The target was activated RNA polymerase II transcriptional coactivator p15 from Percomorphaceae, possibly a single domain of it.

Target sequence: MTKSSSPSVSKMPKSKEVLSSTSGSDSDSEVETKIGKMRYVSVRDFKGKVLIDIREYWMNQDGEMKPGKKGISLNPEQWNQLKDQISEIDDAMKRI

Starting nanobody, numbered sequentially along the chain: QVQLQESGGGLVQPGGSLRLSCAASGLTFRIVLMSWYRQAPGKERELVATTNDDGDIIQYADSVKGRFTISRDNAKNTVSLQMNSLKPEDTAVYYCNLGYLRGGEPGRYWGQGTQVTVSS

Predicted starting complex, target first:
């Protein structure tokens, strides 16, 4: 079997062809961290502002991931205020 | 660049089995869903199976429940579809699909597809 890149290469696994429409460099500045079942923290750019989004996601009947209504977006100042309270929050958790 | 490579399709007799595999490379984002879809000639593409990143939320089309099993290997960014008890109506092009989350927005990547033909 030749390794020709001709159209007849379709006898090879069909997944060889790249279908991606993504510009790979755009995602380098974004962070997604899993914090629970279907719950993620995302850093995003909304109209030139940085937002930290903490949100539940769900899967519809077509198998698509959709953002849920349960969530909150924080600006960097609010995020920093939350970070400053982590020790106190941890202490409160221990008293329960 | 993101690349999806599907494999494992082919011709099989009714009652036979095939295992499809899809490997992803070049990822710069978190994959949160891995799915298989299929499209028979003249029909709309339909969901076959999907699983989340933990592998603990799984959805199957009613027509394949009990016969097909989806699994994923997060270390290798690979999703597989074990297809048992194949029927002629399972004949279709099967597509790997990745659901990702970027900047809080869900998105999708599609593979090129692998043909599965079930005929006696």
């Amino acid at each position: 079997m030749t390794k020709s890149s001709s159209p007849s290469v379709s006898k090879m696994p069909k997944s060889k062809e790249v279908l991606s429409s993504t510009s790979g460099s755009d995602s380098d500045s974004e962070v997604e961290t899993k914090i629970g079942k279907m719950r993620y923290v995302s850093v995003r750019d909304f109209k030139g502002k940085v937002l930290i989004d903490i949100r539940e996601y769900w899967m519809n009947q077509d198998g698509e991931m959709k953002p849920g209504k349960k969530g909150i977006s924080l600006n960097p100042e609010q995020w920093n205020q939350l970070k400053d309270q982590i020790s106190e929050i941890d202490d409160a958790m221990k008293r329960i | 660049q993101v690349q999806l490579q599907e494999s494992g399709g082919g011709l099989v007799q009714p009652g036979g089995s095939l295992r499809l595999s899809c490997a992803a490379s070049g990822l710069t984002f978190r994959i949160v869903l891995m799915s298989w879809y299929r499209q028979a000639p003249g029909k709309e593409r339909e969901l076959v199976a999907t699983t989340n990143d933990d592998g603990d939320i799984i959805q199957y089309a009613d027509s394949v429940k009990g016969r097909f099993t989806i699994s994923r290997d997060n270390a290798k960014n690979t999703v597989s579809l074990q297809m048992n008890s194949l029927k002629p109506e399972d004949t279709a092009v099967y597509y790997c699909n990745l659901g990702y989350l970027r900047g809080g927005e869900p998105g999708r990547y599609w593979g090129q597809g692998t043909q599965v033909t079930v005929s006696s």

All structures and effects on binding described here were computed, and none was measured.

## Mutant 1: position 53

The change p.Asp53Pro, in CDR2, was predicted to make the nanobody bind worse. Asp53 had formed a salt bridge with target Lys34 and a hydrogen bond with target Tyr40, whereas the mutant could not be placed reliably on the target. Proline has no charged or hydrogen-bonding side chain and also restricts the backbone, either of which could explain the loss. The starting design was kept.

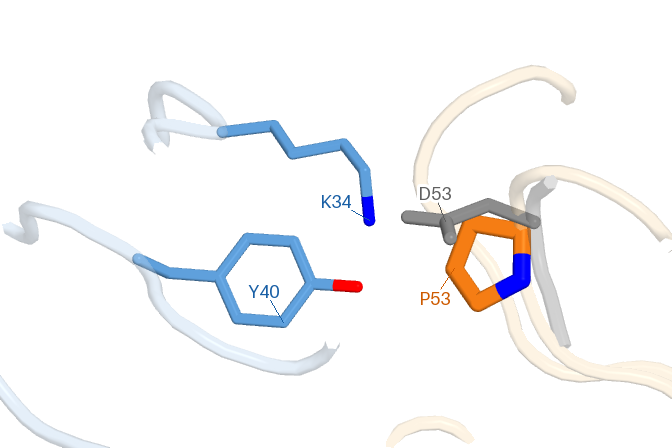
The p.Asp53Pro mutant laid onto the earlier pose near target Lys34 and Tyr40, with the old side chain gray, the new one orange and target residues blue. Only one of the repeated predictions is pictured each time, with dashes for its possible hydrogen bonds; the text follows the consensus of the predictions, so the two can differ.

## Mutant 2: position 35

With p.Ser35Thr in CDR1, the nanobody was a better predicted binder. Ser35 had made no consistent contact, and threonine, larger by a methyl group, only grazed target Gly63. The pose shifted, and binder Arg108 exchanged a hydrogen bond to the backbone of target Gly63 for a salt bridge with target Glu64. The benefit may therefore have come indirectly, from how the nanobody sat. This mutant became the best design so far.

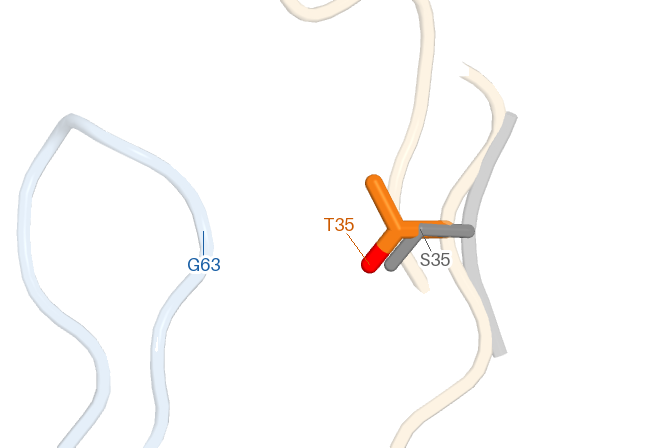
The change p.Ser35Thr beside target Gly63, with the old binder laid onto the new pose.

## Mutant 3: position 30

For p.Arg30Trp, also in CDR1, the predicted effect was negative. Arg30 had lightly touched target Glu32, Lys34 and Tyr40; tryptophan rested against Lys34 alone. In the shifted pose, binder Gln59 reached target Gln61, but CDR3 lost the salt bridge from Glu105 to target Arg44, along with the packing of Pro106 against target Pro67 and of Arg108 against target Glu64. The bulky ring seemed to gain local contact at the expense of another loop, and Arg30 was retained.

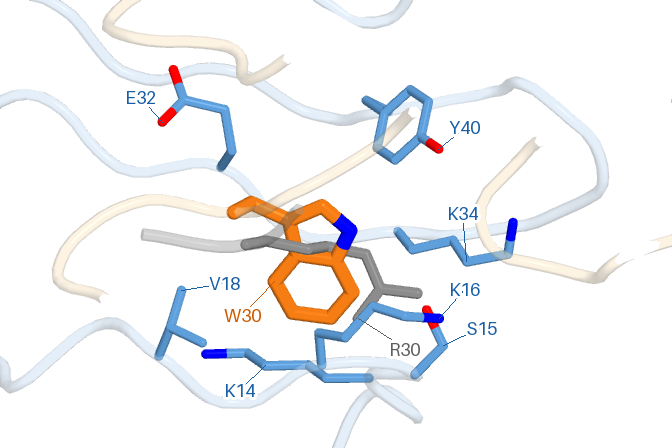
The change p.Arg30Trp near target Glu32, Lys34 and Tyr40, with the old binder laid onto the new pose.

## Mutant 4: position 101

The CDR3 change p.Leu101Val was computed to be strongly unfavorable. Leu101 had nestled against target Glu32, Tyr40 and Tyr57, and with valine no dependable binding pose emerged. Both side chains are hydrophobic, but valine is shorter and branches next to the backbone. It probably could not reach the tyrosine rings as leucine did. The change was discarded.

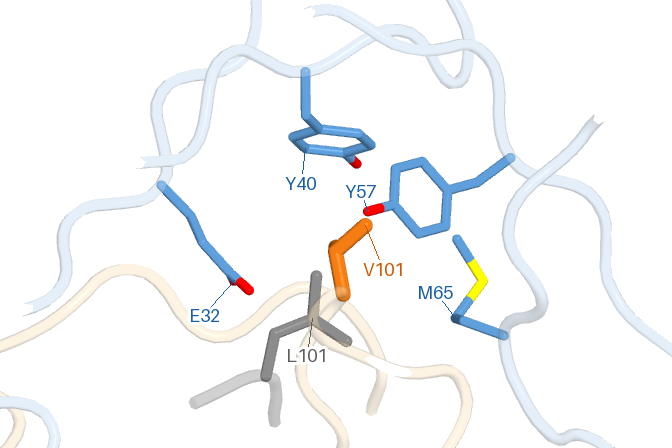
The change p.Leu101Val among target Glu32, Tyr40, Tyr57 and Met65.

## Mutant 5: position 33

A much poorer predicted binder resulted from p.Leu33Asp in CDR1. Leu33 had lain against target Met59 and Met65, while the mutant's position on the target was uncertain. Burying a carboxylate against methionines strips away its water without supplying a charged partner, a likely reason for the penalty. Leucine stayed.

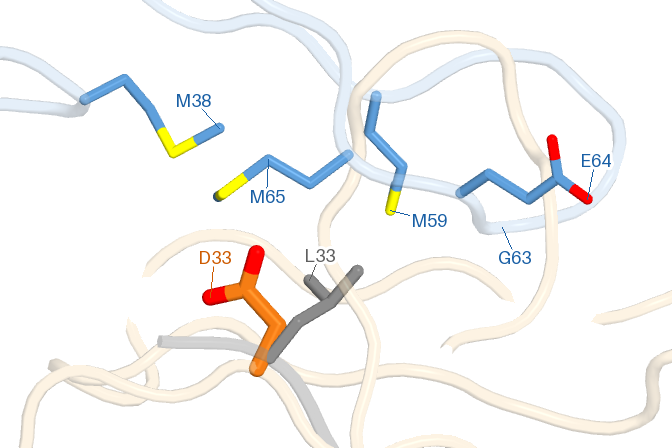
The p.Leu33Asp mutant laid onto the earlier pose, near target Met38, Met59 and Met65.

## Mutant 6: position 108

The change p.Arg108Gln, in CDR3, was expected to help. Arg108 had leaned against target Glu64 and formed a salt bridge with it, whereas neutral glutamine only brushed that residue. As the pose adjusted, however, the backbone of binder Gly103 gained a hydrogen bond to target Arg44, and that of Gly104 gained one to target Glu32. A closer fit of this glycine pair may have outweighed the lost ion pair. The mutant, carrying Thr35 and Gln108, became the best design so far.

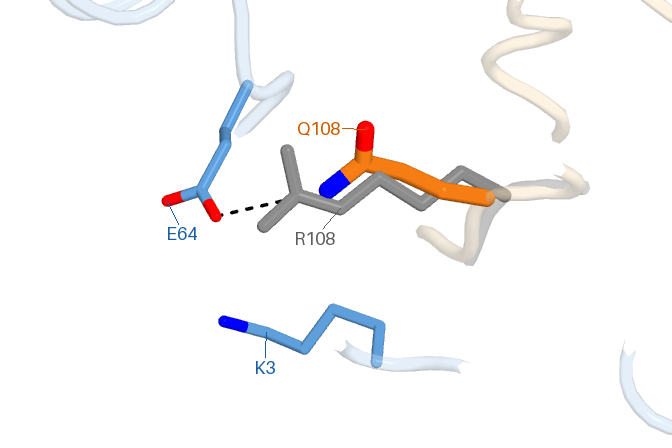
The change p.Arg108Gln with target Lys3 and Glu64, the old binder laid onto the new pose.

## Mutant 7: positions 33, 56 and 101

Together, p.Leu33Tyr, p.Asp56Arg and p.Leu101Phe were predicted to make binding far worse. In the best design so far, Leu33 contacted target Met59, Asp56 of CDR2 paired with target Lys34 and lay against Lys37, and Leu101 met target Glu32, Tyr40, Tyr57 and Met65. The mutant had no trustworthy pose. Arginine could have been repelled by the lysines, and either aromatic ring could have crowded its site, but the effects could not be separated. None of the changes was kept.

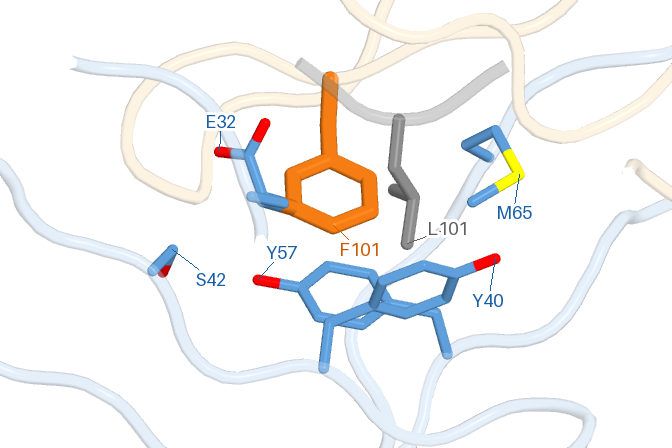
The change p.Leu101Phe among target Glu32, Tyr40, Ser42, Tyr57 and Met65.

## Mutant 8: positions 99, 101 and 104

The CDR3 combination p.Gly99Tyr, p.Leu101Phe and p.Gly104Pro had a large negative predicted effect. Tyr99 packed against target Glu64 and Met65, where glycine had only skimmed Met65, and Phe101 kept leucine's partners. Gly104 had made backbone hydrogen bonds to target Glu32, Ser42 and Tyr57; proline, which lacks an amide hydrogen, retained only the bond to Tyr57.

The shifted pose brought binder Leu33 against target Met65 and Gln108 against target Val18. It also cost binder Gly103 its bonds to target Glu32 and Arg44, and Glu105 its salt bridge to Arg44. Added packing apparently could not replace this polar network, although no single change could be blamed. The combination was dropped.

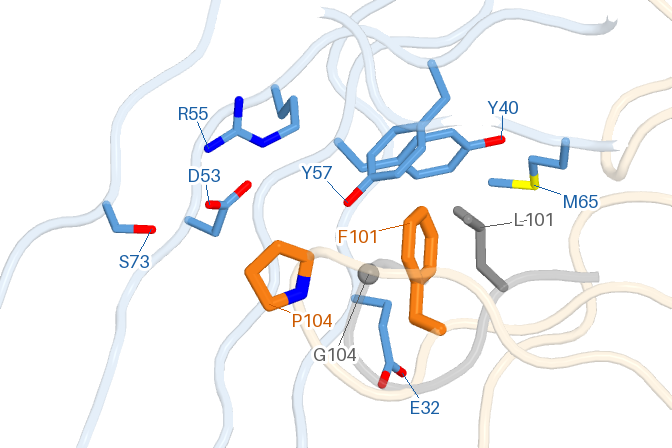
The changes p.Leu101Phe and p.Gly104Pro near target Glu32, Tyr40, Tyr57 and Met65.

## Mutant 9: positions 30, 101 and 106

Combining p.Arg30Thr, p.Leu101Ala and p.Pro106Glu was expected to hurt greatly. Arg30 had touched target Glu32 and Tyr40 and hydrogen-bonded to the Glu32 backbone. Leu101 had occupied its site by the target tyrosines, and Pro106 had sat against target Tyr57, Met65, Lys66 and Pro67. No convincing complex was obtained for the mutant. Alanine removed most of a hydrophobic side chain and glutamate put charge on a largely nonpolar patch, but any of the changes might have contributed. All were set aside.

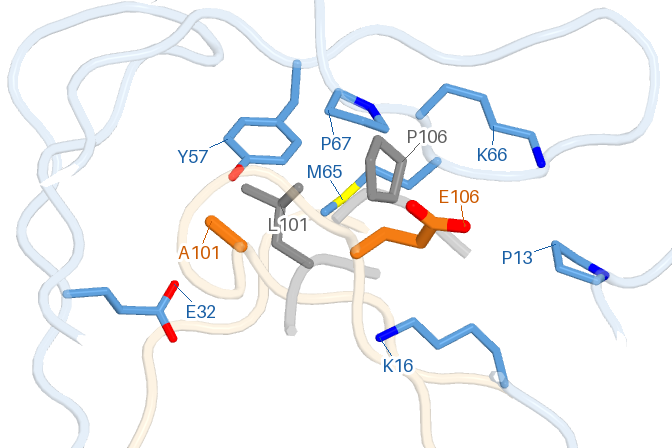
The changes p.Leu101Ala and p.Pro106Glu near target Glu32, Tyr57, Met65, Lys66 and Pro67.

## Mutant 10: positions 32, 103 and 108

The mutant carrying p.Val32Pro, p.Gly103Ser and the reversion p.Gln108Arg was predicted to bind far worse. Val32 of CDR1 had contacted target Met38, Tyr40 and Met65, the Gly103 backbone had bonded to target Glu32 and Arg44, and Gln108 had just reached target Glu64. The new arrangement was too uncertain to interpret. Proline and serine could each have altered a loop's shape, but this mutant alone could not identify the cause, and it was not carried forward.

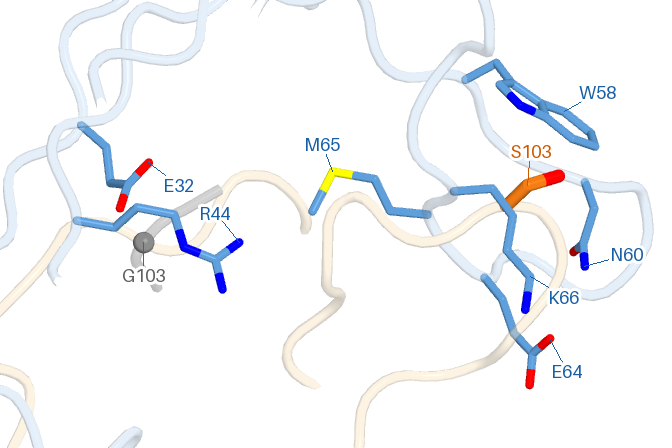
The change p.Gly103Ser near target Glu32 and Arg44, with the mutant laid onto the earlier pose.

## Mutant 11: position 103

On its own, p.Gly103Ser was computed to be highly unfavorable. In place of a pose with glycine's backbone bonded to target Glu32 and Arg44, there was no well-supported pose at all. Glycine adopts backbone angles that other residues resist and allows very close approach, so even serine may have been too large or too restrictive. This change would have been enough to account for the preceding result, though that did not clear its companions. Gly103 remained.

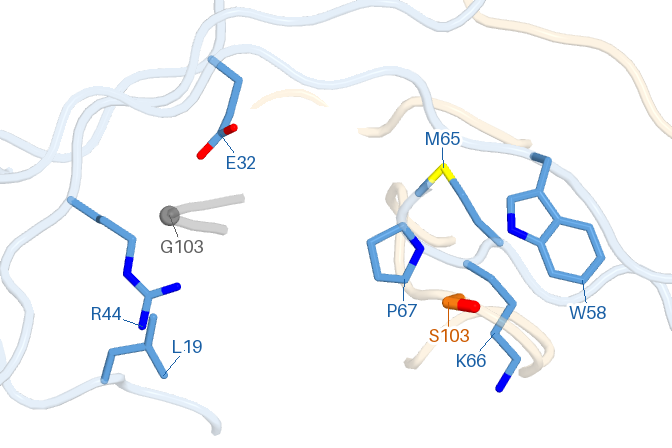
The p.Gly103Ser mutant laid onto the earlier pose, with target Glu32, Arg44 and Met65 among the residues drawn.

## Mutant 12: position 101

With p.Leu101Arg, the nanobody was a far poorer predicted binder. Leucine's contacts with target Glu32, Tyr40, Tyr57 and Met65 gave way to an unresolved pose. Arginine could in principle pair with Glu32, but its long, charged side chain probably suited the tyrosines and methionine less well. Taken with the valine result, this suggested that the site selected for both shape and nonpolar character. Leu101 was kept.

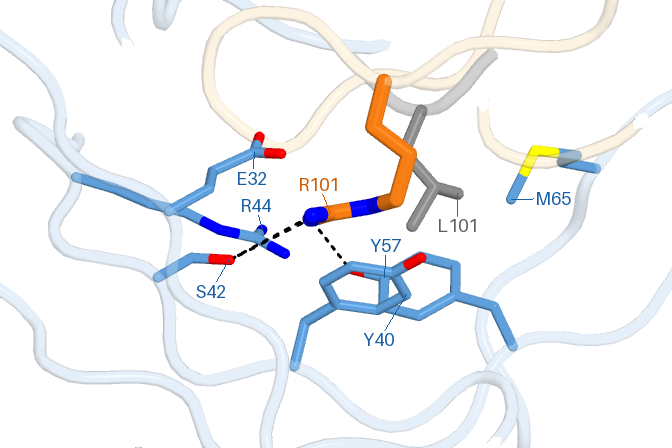
The change p.Leu101Arg among target Glu32, Tyr40, Arg44, Tyr57 and Met65.

## Mutant 13: position 109

The predicted effect of p.Tyr109Phe, in CDR3, was essentially neutral. Tyrosine had touched target Pro13, and phenylalanine lay against target Glu17 instead. With the shift in pose, binder Tyr100 met target Leu19, and the backbones of binder Gly103 and Gln108 bonded to target Glu30 and Val18, respectively. These additions brought no net gain, and the tyrosine hydroxyl appeared dispensable. The best design so far was unchanged.

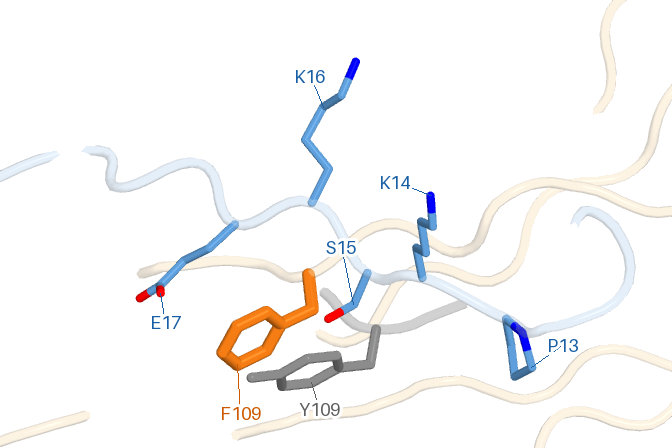
The change p.Tyr109Phe beside the target segment from Pro13 to Glu17.

## Mutant 14: position 106

The change p.Pro106Tyr was expected to hurt binding. Proline had fitted against target Tyr57, Met65, Lys66 and Pro67, whereas tyrosine contacted Glu64 and Met65. Binder Leu33 gained contact with target Met65 as the pose moved, but Val32 left target Met38, Gly104 lost its bond to target Ser42, and Glu105 lost its salt bridge to target Arg44. Proline's compact ring probably both matched the surface and held the neighboring residues in position, and it was retained.

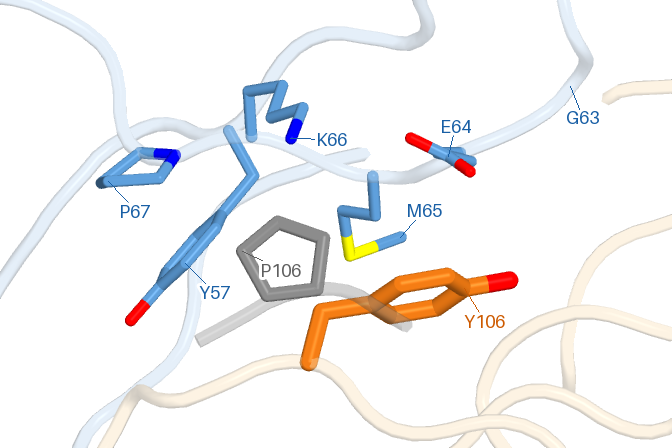
The change p.Pro106Tyr near target Tyr57, Glu64, Met65, Lys66 and Pro67.

## Mutant 15: positions 32, 50 and 107

The combination p.Val32Ile, p.Thr50Gly and p.Gly107Glu was computed to be favorable. Ile32 kept valine's contacts with target Met38, Tyr40 and Met65. In CDR2, Gly50 only grazed target Met59, against which threonine had packed, and position 107 of CDR3 made no lasting contact before or after.

In the new pose, binder Leu33 reached target Met65. Within the framework, Tyr37 bonded to the backbone of target Gly63 and Leu47 met target Asp62. Meanwhile, binder Arg30 and Asp54 stopped packing against target Glu32 and Lys34, respectively. Isoleucine may have filled its site more fully, or glycine may have let the framework approach, but neither was tested alone. With all three changes, this became the best design so far.

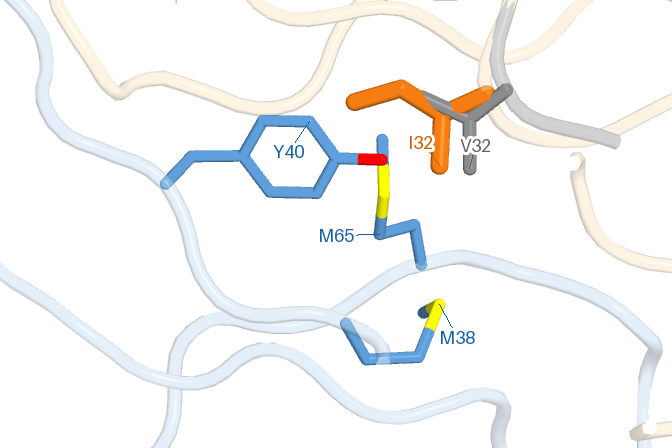
The change p.Val32Ile against target Met38, Tyr40 and Met65.

## Mutant 16: position 57

The CDR2 change p.Ile57Leu left predicted binding about the same. Isoleucine had contacted target Lys37 and Met38; in a shifted pose, leucine contacted Met38 and Met59. The two isomers seemed to trade one nonpolar contact for a comparable one, and Ile57 was kept.

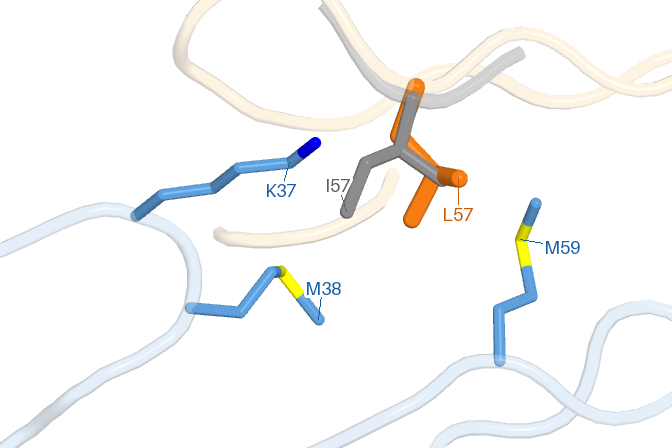
The change p.Ile57Leu near target Lys37, Met38 and Met59.

## The final design and the target's preferences

The best design overall was mutant 15, which carried p.Val32Ile, p.Ser35Thr, p.Thr50Gly, p.Gly107Glu and p.Arg108Gln. It was predicted to bind far better than the starting nanobody, with moderate confidence in the modelled interface.

Final sequence: QVQLQESGGGLVQPGGSLRLSCAASGLTFRIILMTWYRQAPGKERELVAGTNDDGDIIQYADSVKGRFTISRDNAKNTVSLQMNSLKPEDTAVYYCNLGYLRGGEPEQYWGQGTQVTVSS

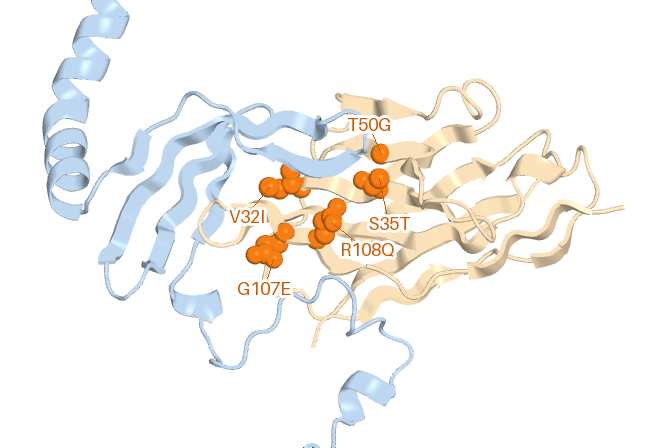
The whole final complex, with the target pale blue, the binder pale orange and the side chains that differ from the start as orange spheres.

The predictions favored aliphatic side chains against the target's tyrosines and methionines: Leu101 at Tyr40, Tyr57 and Met65, Leu33 at Met59 and Met65, and Ile32 at Met38, Tyr40 and Met65. Binder position 57 accepted either isoleucine or leucine. In CDR3, they favored glycine at 103 and compact proline at 106, with the Gly103 and Gly104 backbones bonded to target Glu32 and Tyr57.

Complementary charges surrounded this packing. Binder Asp53, Asp54 and Asp56 faced target Lys34 and Lys37, and binder Glu105 paired with target Arg44, a bridge lost in several poorer predicted binders. Framework Tyr37 and Leu47 met the target at Asp62 and Gly63. Threonine was preferred to serine at binder position 35, and glutamine to arginine at 108, although both made little direct contact.

The predictions disfavored charge at binder positions 33 and 101, a shorter side chain at 101, proline at 53, even a small side chain at 103, and bulky aromatics at 30 and 106.